Student: The target is formate dehydrogenase subunit delta from Gammaproteobacteria, possibly just one domain of it: MANEQRSSLTYMANQIADNLRHGATSEEAAVEQIHNHMEKFWARPMKRRIVADLDTTAAELDPLARRAVERLATKHA

The starting binder is a nanobody: QVQLQESGGGLVQPGGSLRLSCAASGSSDGISLVGWYRQPPGKQREWVATIFSDDETNYADSVKGRFAISRDNAKNTVYLQMNDLKPEDTAVYYCNAIGDYSVSWGQGTQVTVSS

Predicted structure:
Amino acid sequence: MANEQRSSLTYMANQIADNLRHGATSEEAAVEQIHNHMEKFWARPMKRRIVADLDTTAAELDPLARRAVERLATKHA
Amino acid sequence: QVQLQESGGGLVQPGGSLRLSCAASGSSDGISLVGWYRQPPGKQREWVATIFSDDETNYADSVKGRFAISRDNAKNTVYLQMNDLKPEDTAVYYCNAIGDYSVSWGQGTQVTVSS
Repeated sequence: MANEQRSSLTYMANQIADNLRHGATSEEAAVEQIHNHMEKFWARPMKRRIVADLDTTAAELDPLARRAVERLATKHA
Repeated sequence: QVQLQESGGGLVQPGGSLRLSCAASGSSDGISLVGWYRQPPGKQREWVATIFSDDETNYADSVKGRFAISRDNAKNTVYLQMNDLKPEDTAVYYCNAIGDYSVSWGQGTQVTVSS
């Protein structure tokens, strides 16, 4: 845990969800904020990769993060 | 790659204050947010507060109005000002940073609120 680095995209998405969920006025707002964070800060290959892996990683994603990735998939389909 | 080091923890009485520091070293260019988490004794780690690269902030409900997160870019350091501390705030506090390709964590600093 201490002094560790994790590079899994699902782990990163779940950390973003942890940081955003409690500041939002609703779950829909949280999903939008998570999605907007990925759009603003994630490189295009990262966005493509998490979308491509969605069918196999959905159970590991935080429910709000999963919905945000689903929005990425729709927008970049 | 960024390395994070927390400091500023200690023993404090209920109602007291502490300021934690999260100092970043190494390559910090891709950091989009810095978060504070805490792990109370015998419990899972929980989110506390976040500061984004544009200085927007979010807080857990349990700390709103008592904790304030801020950043000093000249020192590459993020602070967590903790006021009106309560026994339930006792925990190891960790910071993390989300970069372009990874999440980095610090070592943690112990905060103990006890009379």

Where does it sit?

Tutor: On a mostly helical surface around target Q15, N19, H37 and F41. All structures and outcomes here are computed predictions, not measurements. Numbering is sequential along each chain, not by an antibody scheme.

Student: Give me a call on binder substitutions G35→H + I98→L: keep, cut, or indifferent?

Tutor: Cut; predicted binding worsens. In CDR1, G35 grazes target N19, while I98 in CDR3 rests against target Q15 and I16. The variant cannot be placed reliably, so no new contacts explain the loss.

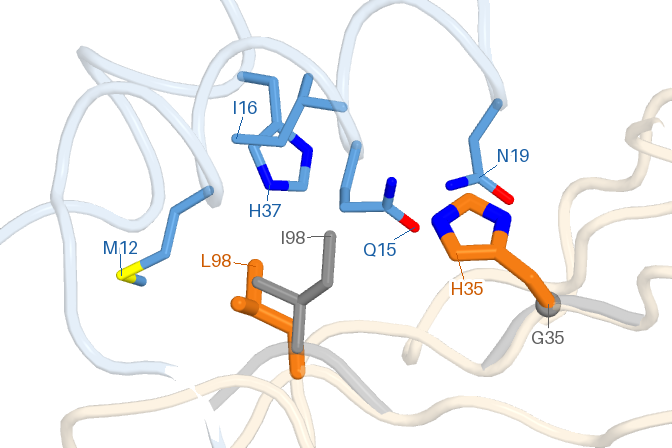
G35→H + I98→L overlaid on the earlier pose, with old side chains gray, new ones orange, and target Q15, I16 and N19 blue. These views use one predicted model apiece and draw its polar contacts as dashes; a bond that most other predictions lack is treated as absent in the text.

Student: Is the F52→V + D100→L variant worse at binding than the starting design?

Tutor: No, it is predicted to be far better and becomes the current lead. In CDR2, F52 lies against target L20 and H37, whereas valine only brushes L20. Binder position 100 skims target M12, F41 and M46 either way, but removing a charge beside these nonpolar residues may help. Binder T50 and N96 gain hydrogen bonds to target N19, while W47 loses its own.

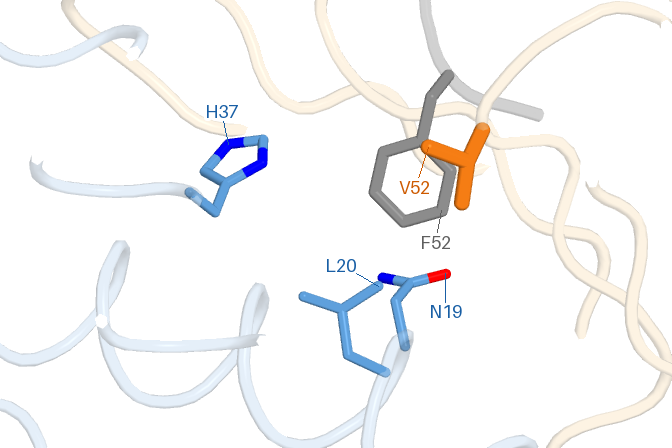
F52→V beside target N19, L20 and H37.

Student: Does G99→D + S102→T undermine what the current lead does well?

Tutor: Yes, it undermines predicted binding. In CDR3, S102 hydrogen-bonds to target Q5 and contacts S7; threonine merely grazes target M12. Binder position 99 stays marginal to that methionine, perhaps a poor neighbour for a charge, and binder Y101 leaves target M46.

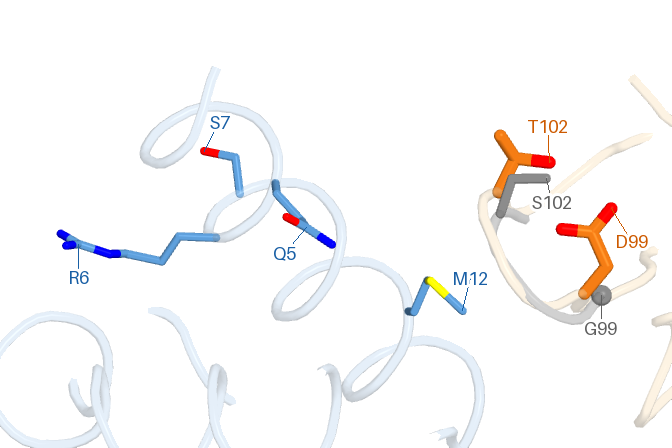
G99→D + S102→T near target Q5, S7 and M12.

Student: Your call on V34→T + S102→T: keep, cut, or indifferent?

Tutor: Cut; modelled binding worsens. CDR1 position 34 hardly reaches target N19 with either residue. Binder T102 keeps target S7 but loses Q5. Other binder residues pick up Q5, yet Y37 and N96 lose hydrogen bonds to target Q15 and N19 respectively, which may matter more.

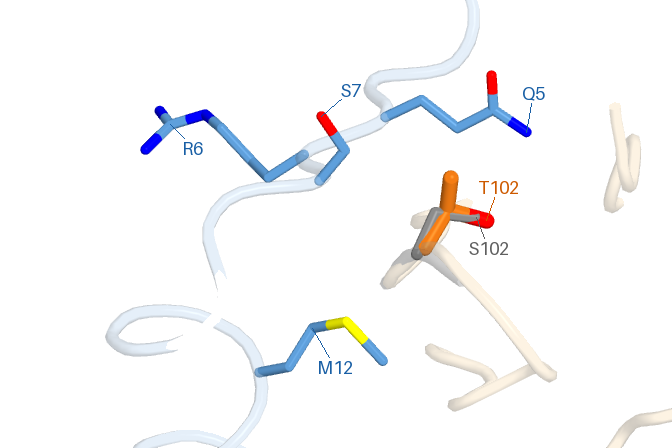
S102→T with target Q5, R6 and S7.

Student: Is T50→P + S104→D worse than the current lead?

Tutor: Yes, it is predicted to be far worse, with no dependable pose. T50 in CDR2 hydrogen-bonds to the backbone and side chain of target N19; proline cannot donate such bonds and may distort the strand. S104 in CDR3 lies near target E4, which could repel aspartate.

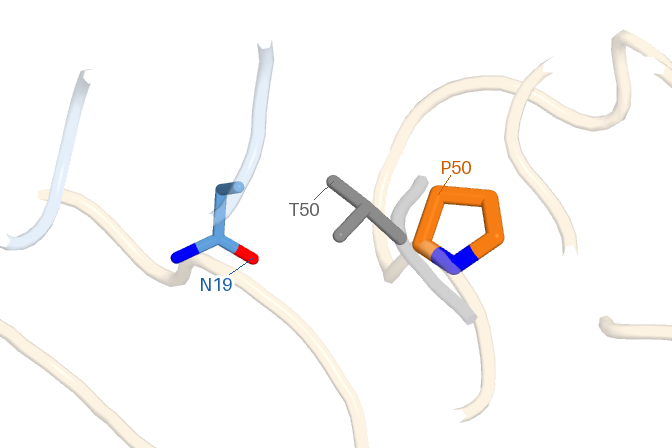
T50→P overlaid on the earlier pose beside target N19.

Student: Does I98→T + V103→R undermine the current lead?

Tutor: Yes, severely in the prediction, and its placement is uncertain. In CDR3, I98 contacts target Q15 and I16, and V103 nestles against target Y11, M12 and Q15. Polar or charged replacements probably suit this largely nonpolar patch poorly.

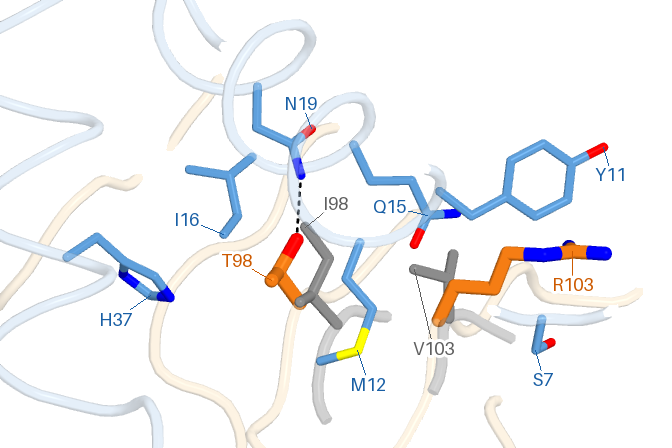
I98→T + V103→R among target Y11, M12, Q15 and I16.

Student: Keep, cut, or indifferent on S32→L + V103→N?

Tutor: Cut; expected binding worsens sharply, and no trustworthy pose emerges. Leucine cannot reproduce the hydrogen bond from S32 in CDR1 to target H37. Asparagine puts a polar amide where valine meets target Y11 and M12. Either could be responsible.

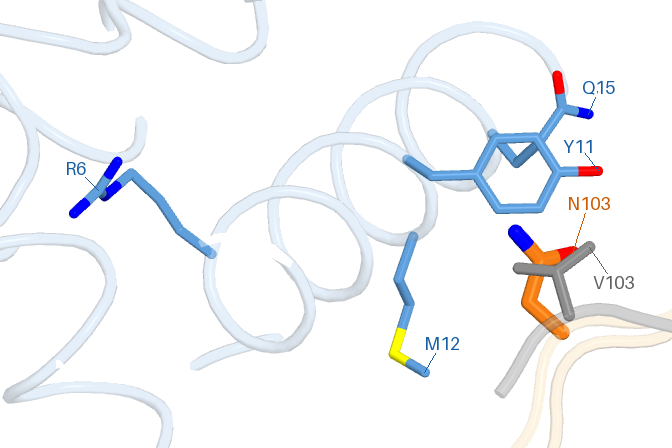
V103→N near target Y11, M12 and Q15.

Student: Is T50→V + I98→V worse at binding?

Tutor: No, it is computed to be better and becomes the current lead. Binder V50 gives up threonine's hydrogen bonds but still presses against target N19, and framework W47 recovers its bond there. Binder V98 retains target Q15 and I16, while L100 gains packing against target F41. The small nonpolar pair may let neighbours settle better.

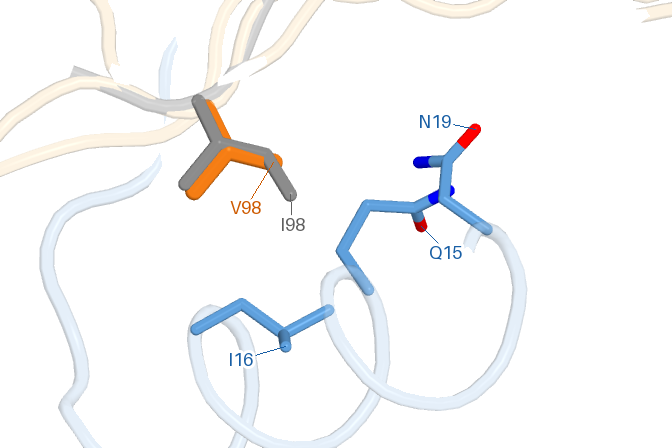
I98→V beside target Q15, I16 and N19.

Student: Does N96→W + S104→A undermine those gains?

Tutor: Yes, predicted binding falls steeply. N96 in CDR3 hydrogen-bonds to target Q15 and N19; tryptophan only leans on N19. Binder Y37 and V98 also lose their hold on target Q15. Binder position 104 remains peripheral, so disruption by the bulky ring seems the likelier cause.

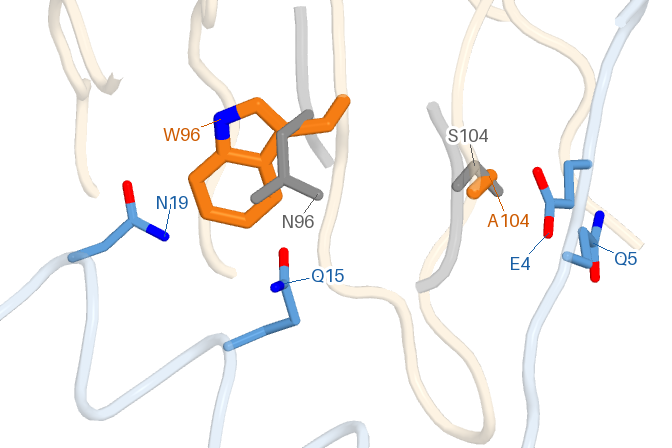
N96→W + S104→A with target E4, Q5, Q15 and N19.

Student: Give me a call on V50→T + N58→W.

Tutor: Cut; computed binding is far worse. Binder T50 restores its hydrogen bonds to target N19, while W47 loses that residue and L100 loses target F41. In CDR2, N58 contacts target G23, and tryptophan adds target L20. Extra contact evidently guarantees nothing, though the size of the drop is unexplained.

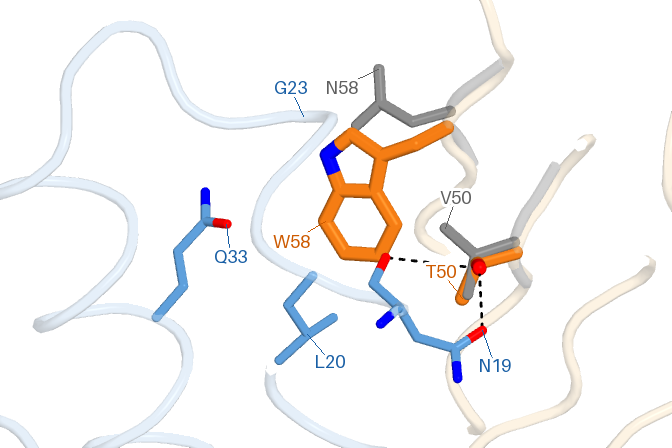
V50→T + N58→W near target N19, L20 and G23.

Student: Is the Y101→A + V103→N variant worse than the current lead?

Tutor: Yes, it is predicted to be much worse. Alanine removes the CDR3 ring resting on target M46. Binder N103 keeps target Y11 and Q15 but loses M12 and the backbone bond to R6. Losing contact with both methionines plausibly hurts, despite some gains elsewhere.

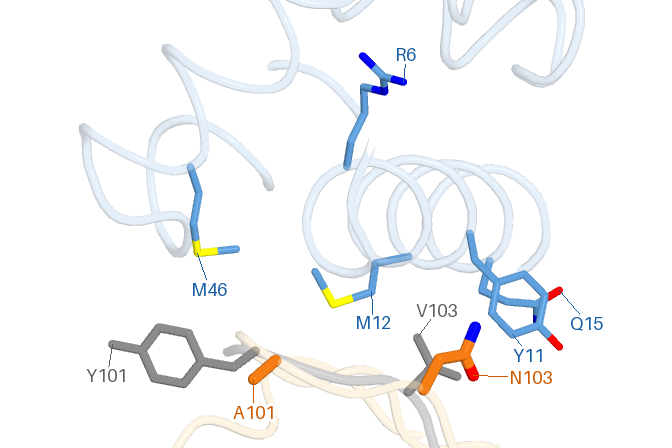
Y101→A + V103→N with target Y11, M12 and M46.

Student: Does S53→A + S102→G undermine what already works?

Tutor: No, it is predicted to build on it, and becomes the current lead. In CDR2, S53 has no steady partner, whereas alanine meets target F41. Binder V52 joins it as L100 lets go, and binder D54 forms a salt bridge with target K40. Glycine surrenders target Q5 and S7, and backbone bonds to target E4 and R6 disappear. Nonpolar packing around F41 may outweigh those losses.

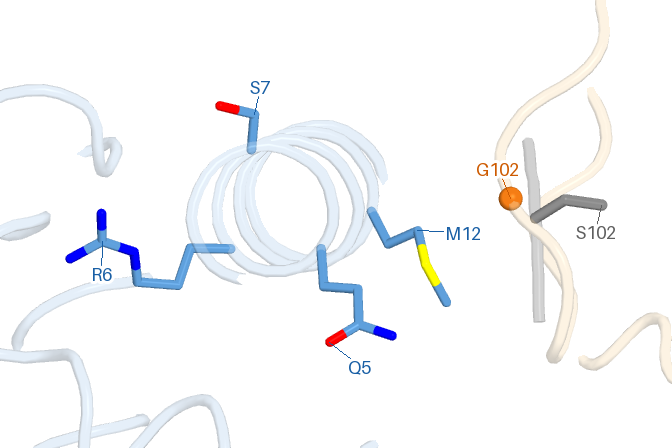
S102→G near target Q5, R6 and S7.

Student: What about L33→E + N58→D: keep, cut, or indifferent?

Tutor: Cut; modelled binding worsens greatly, without a reliable pose. L33 in CDR1 sits against target I16, N19 and H37, where burying a charge is probably costly. Aspartate adds another charge where the binder meets target G23.

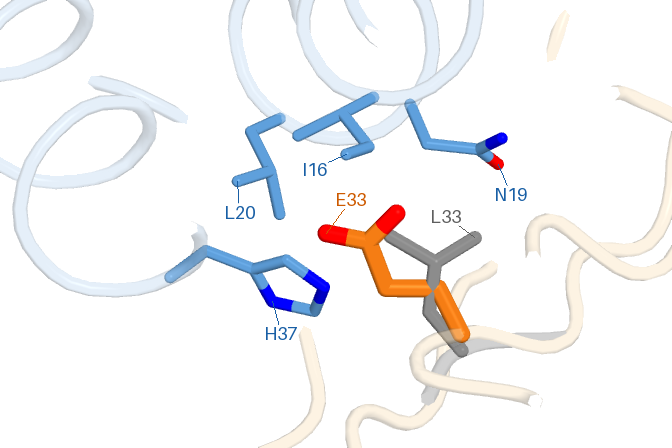
L33→E overlaid on the earlier pose among target I16, N19 and H37.

Student: Is V50→T + N58→Y worse at binding?

Tutor: No, it is predicted to be about equivalent, so the current lead stays. Binder T50 again hydrogen-bonds to target N19 as W47 loses its bond, and tyrosine trades target G23 for L20. This hints that tryptophan is the trouble in V50→T + N58→W, although the backgrounds differ.

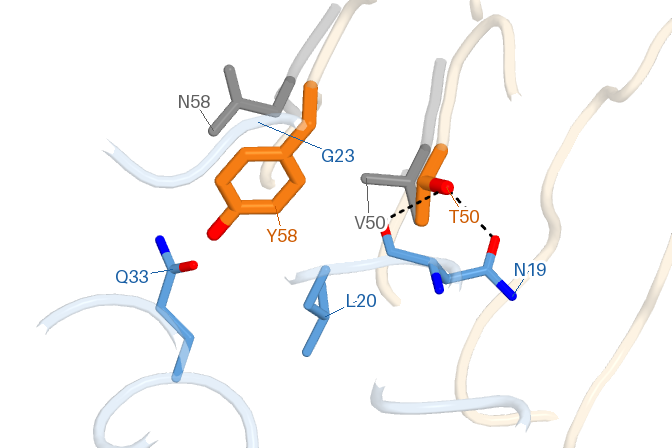
V50→T + N58→Y beside target N19, L20 and G23.

Student: Does S32→G + V50→T undermine the current lead?

Tutor: Yes, expected binding drops heavily. Glycine loses serine's hydrogen bond to target H37 and most of its contact with F41, which binder V52 also leaves. Threonine again takes over from binder W47 at target N19. Since V50→T is tolerated alongside N58→Y, suspicion falls on losing serine.

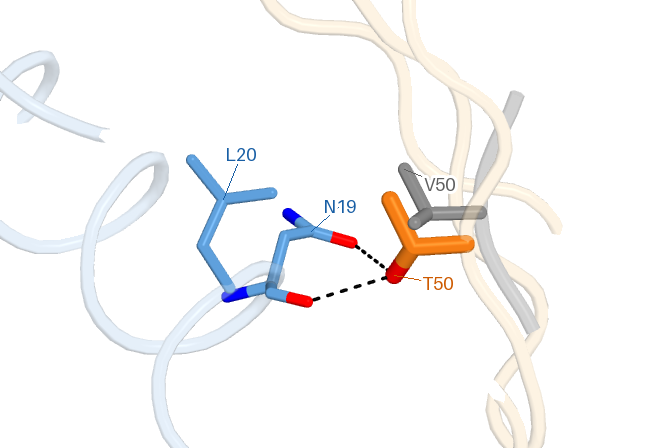
V50→T with target N19 and L20.

Student: Your call on S32→D + G35→R?

Tutor: Cut; predicted binding is far worse, and the variant has no convincing placement. Aspartate replaces a small neutral group beside target H37 and F41, while arginine adds bulk and charge near target N19. Crowding or buried charge is possible, but no new contacts confirm it.

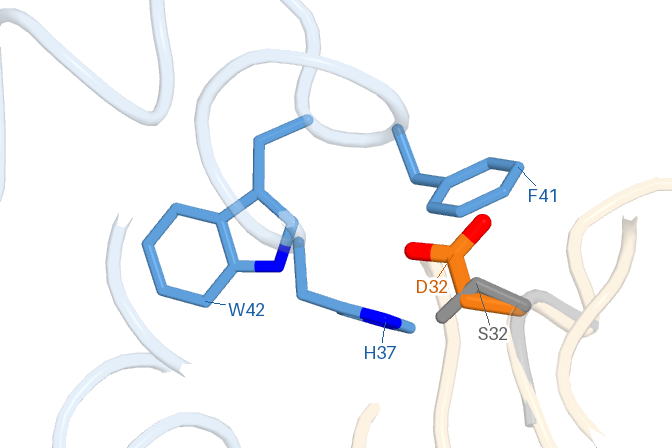
S32→D overlaid on the earlier pose near target H37, F41 and W42.

Student: Which design comes out best overall?

Tutor: The one carrying T50→V + F52→V + S53→A + I98→V + D100→L + S102→G. It has a confidently modelled interface and is predicted to bind far better than the start: QVQLQESGGGLVQPGGSLRLSCAASGSSDGISLVGWYRQPPGKQREWVAVIVADDETNYADSVKGRFAISRDNAKNTVYLQMNDLKPEDTAVYYCNAVGLYGVSWGQGTQVTVSS

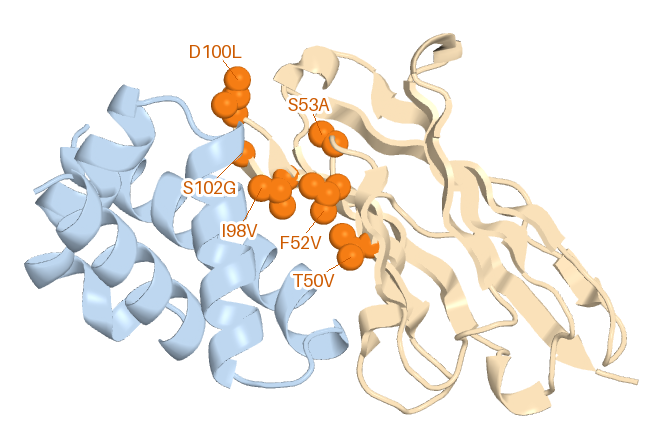
The final complex, with the target pale blue, the binder pale orange and substituted side chains as orange spheres.

Student: So what does this target want from a binder?

Tutor: The predictions favor compact nonpolar side chains around a hydrogen-bonded centre. Binder Y37, W47 and N96 supply the bonds to target Q15, D18 and N19, with V50 alongside, though threonine seems tolerable there. Binder L33, V98, L100 and V103 cover target Y11, M12, I16 and M46. Small binder residues S32, V52 and A53 gather around target F41, with serine's hydroxyl bonding to target H37 and acidic D54 pairing with target K40. Bonds to target E4, Q5 and R6 appear dispensable.

Because substitutions come in pairs, individual rules remain inferences. Still, the predictions favor keeping binder S32 and avoiding bulk at 35 and 96, charge at 33, proline at 50, tryptophan at 58, and polar side chains at 98 and 103.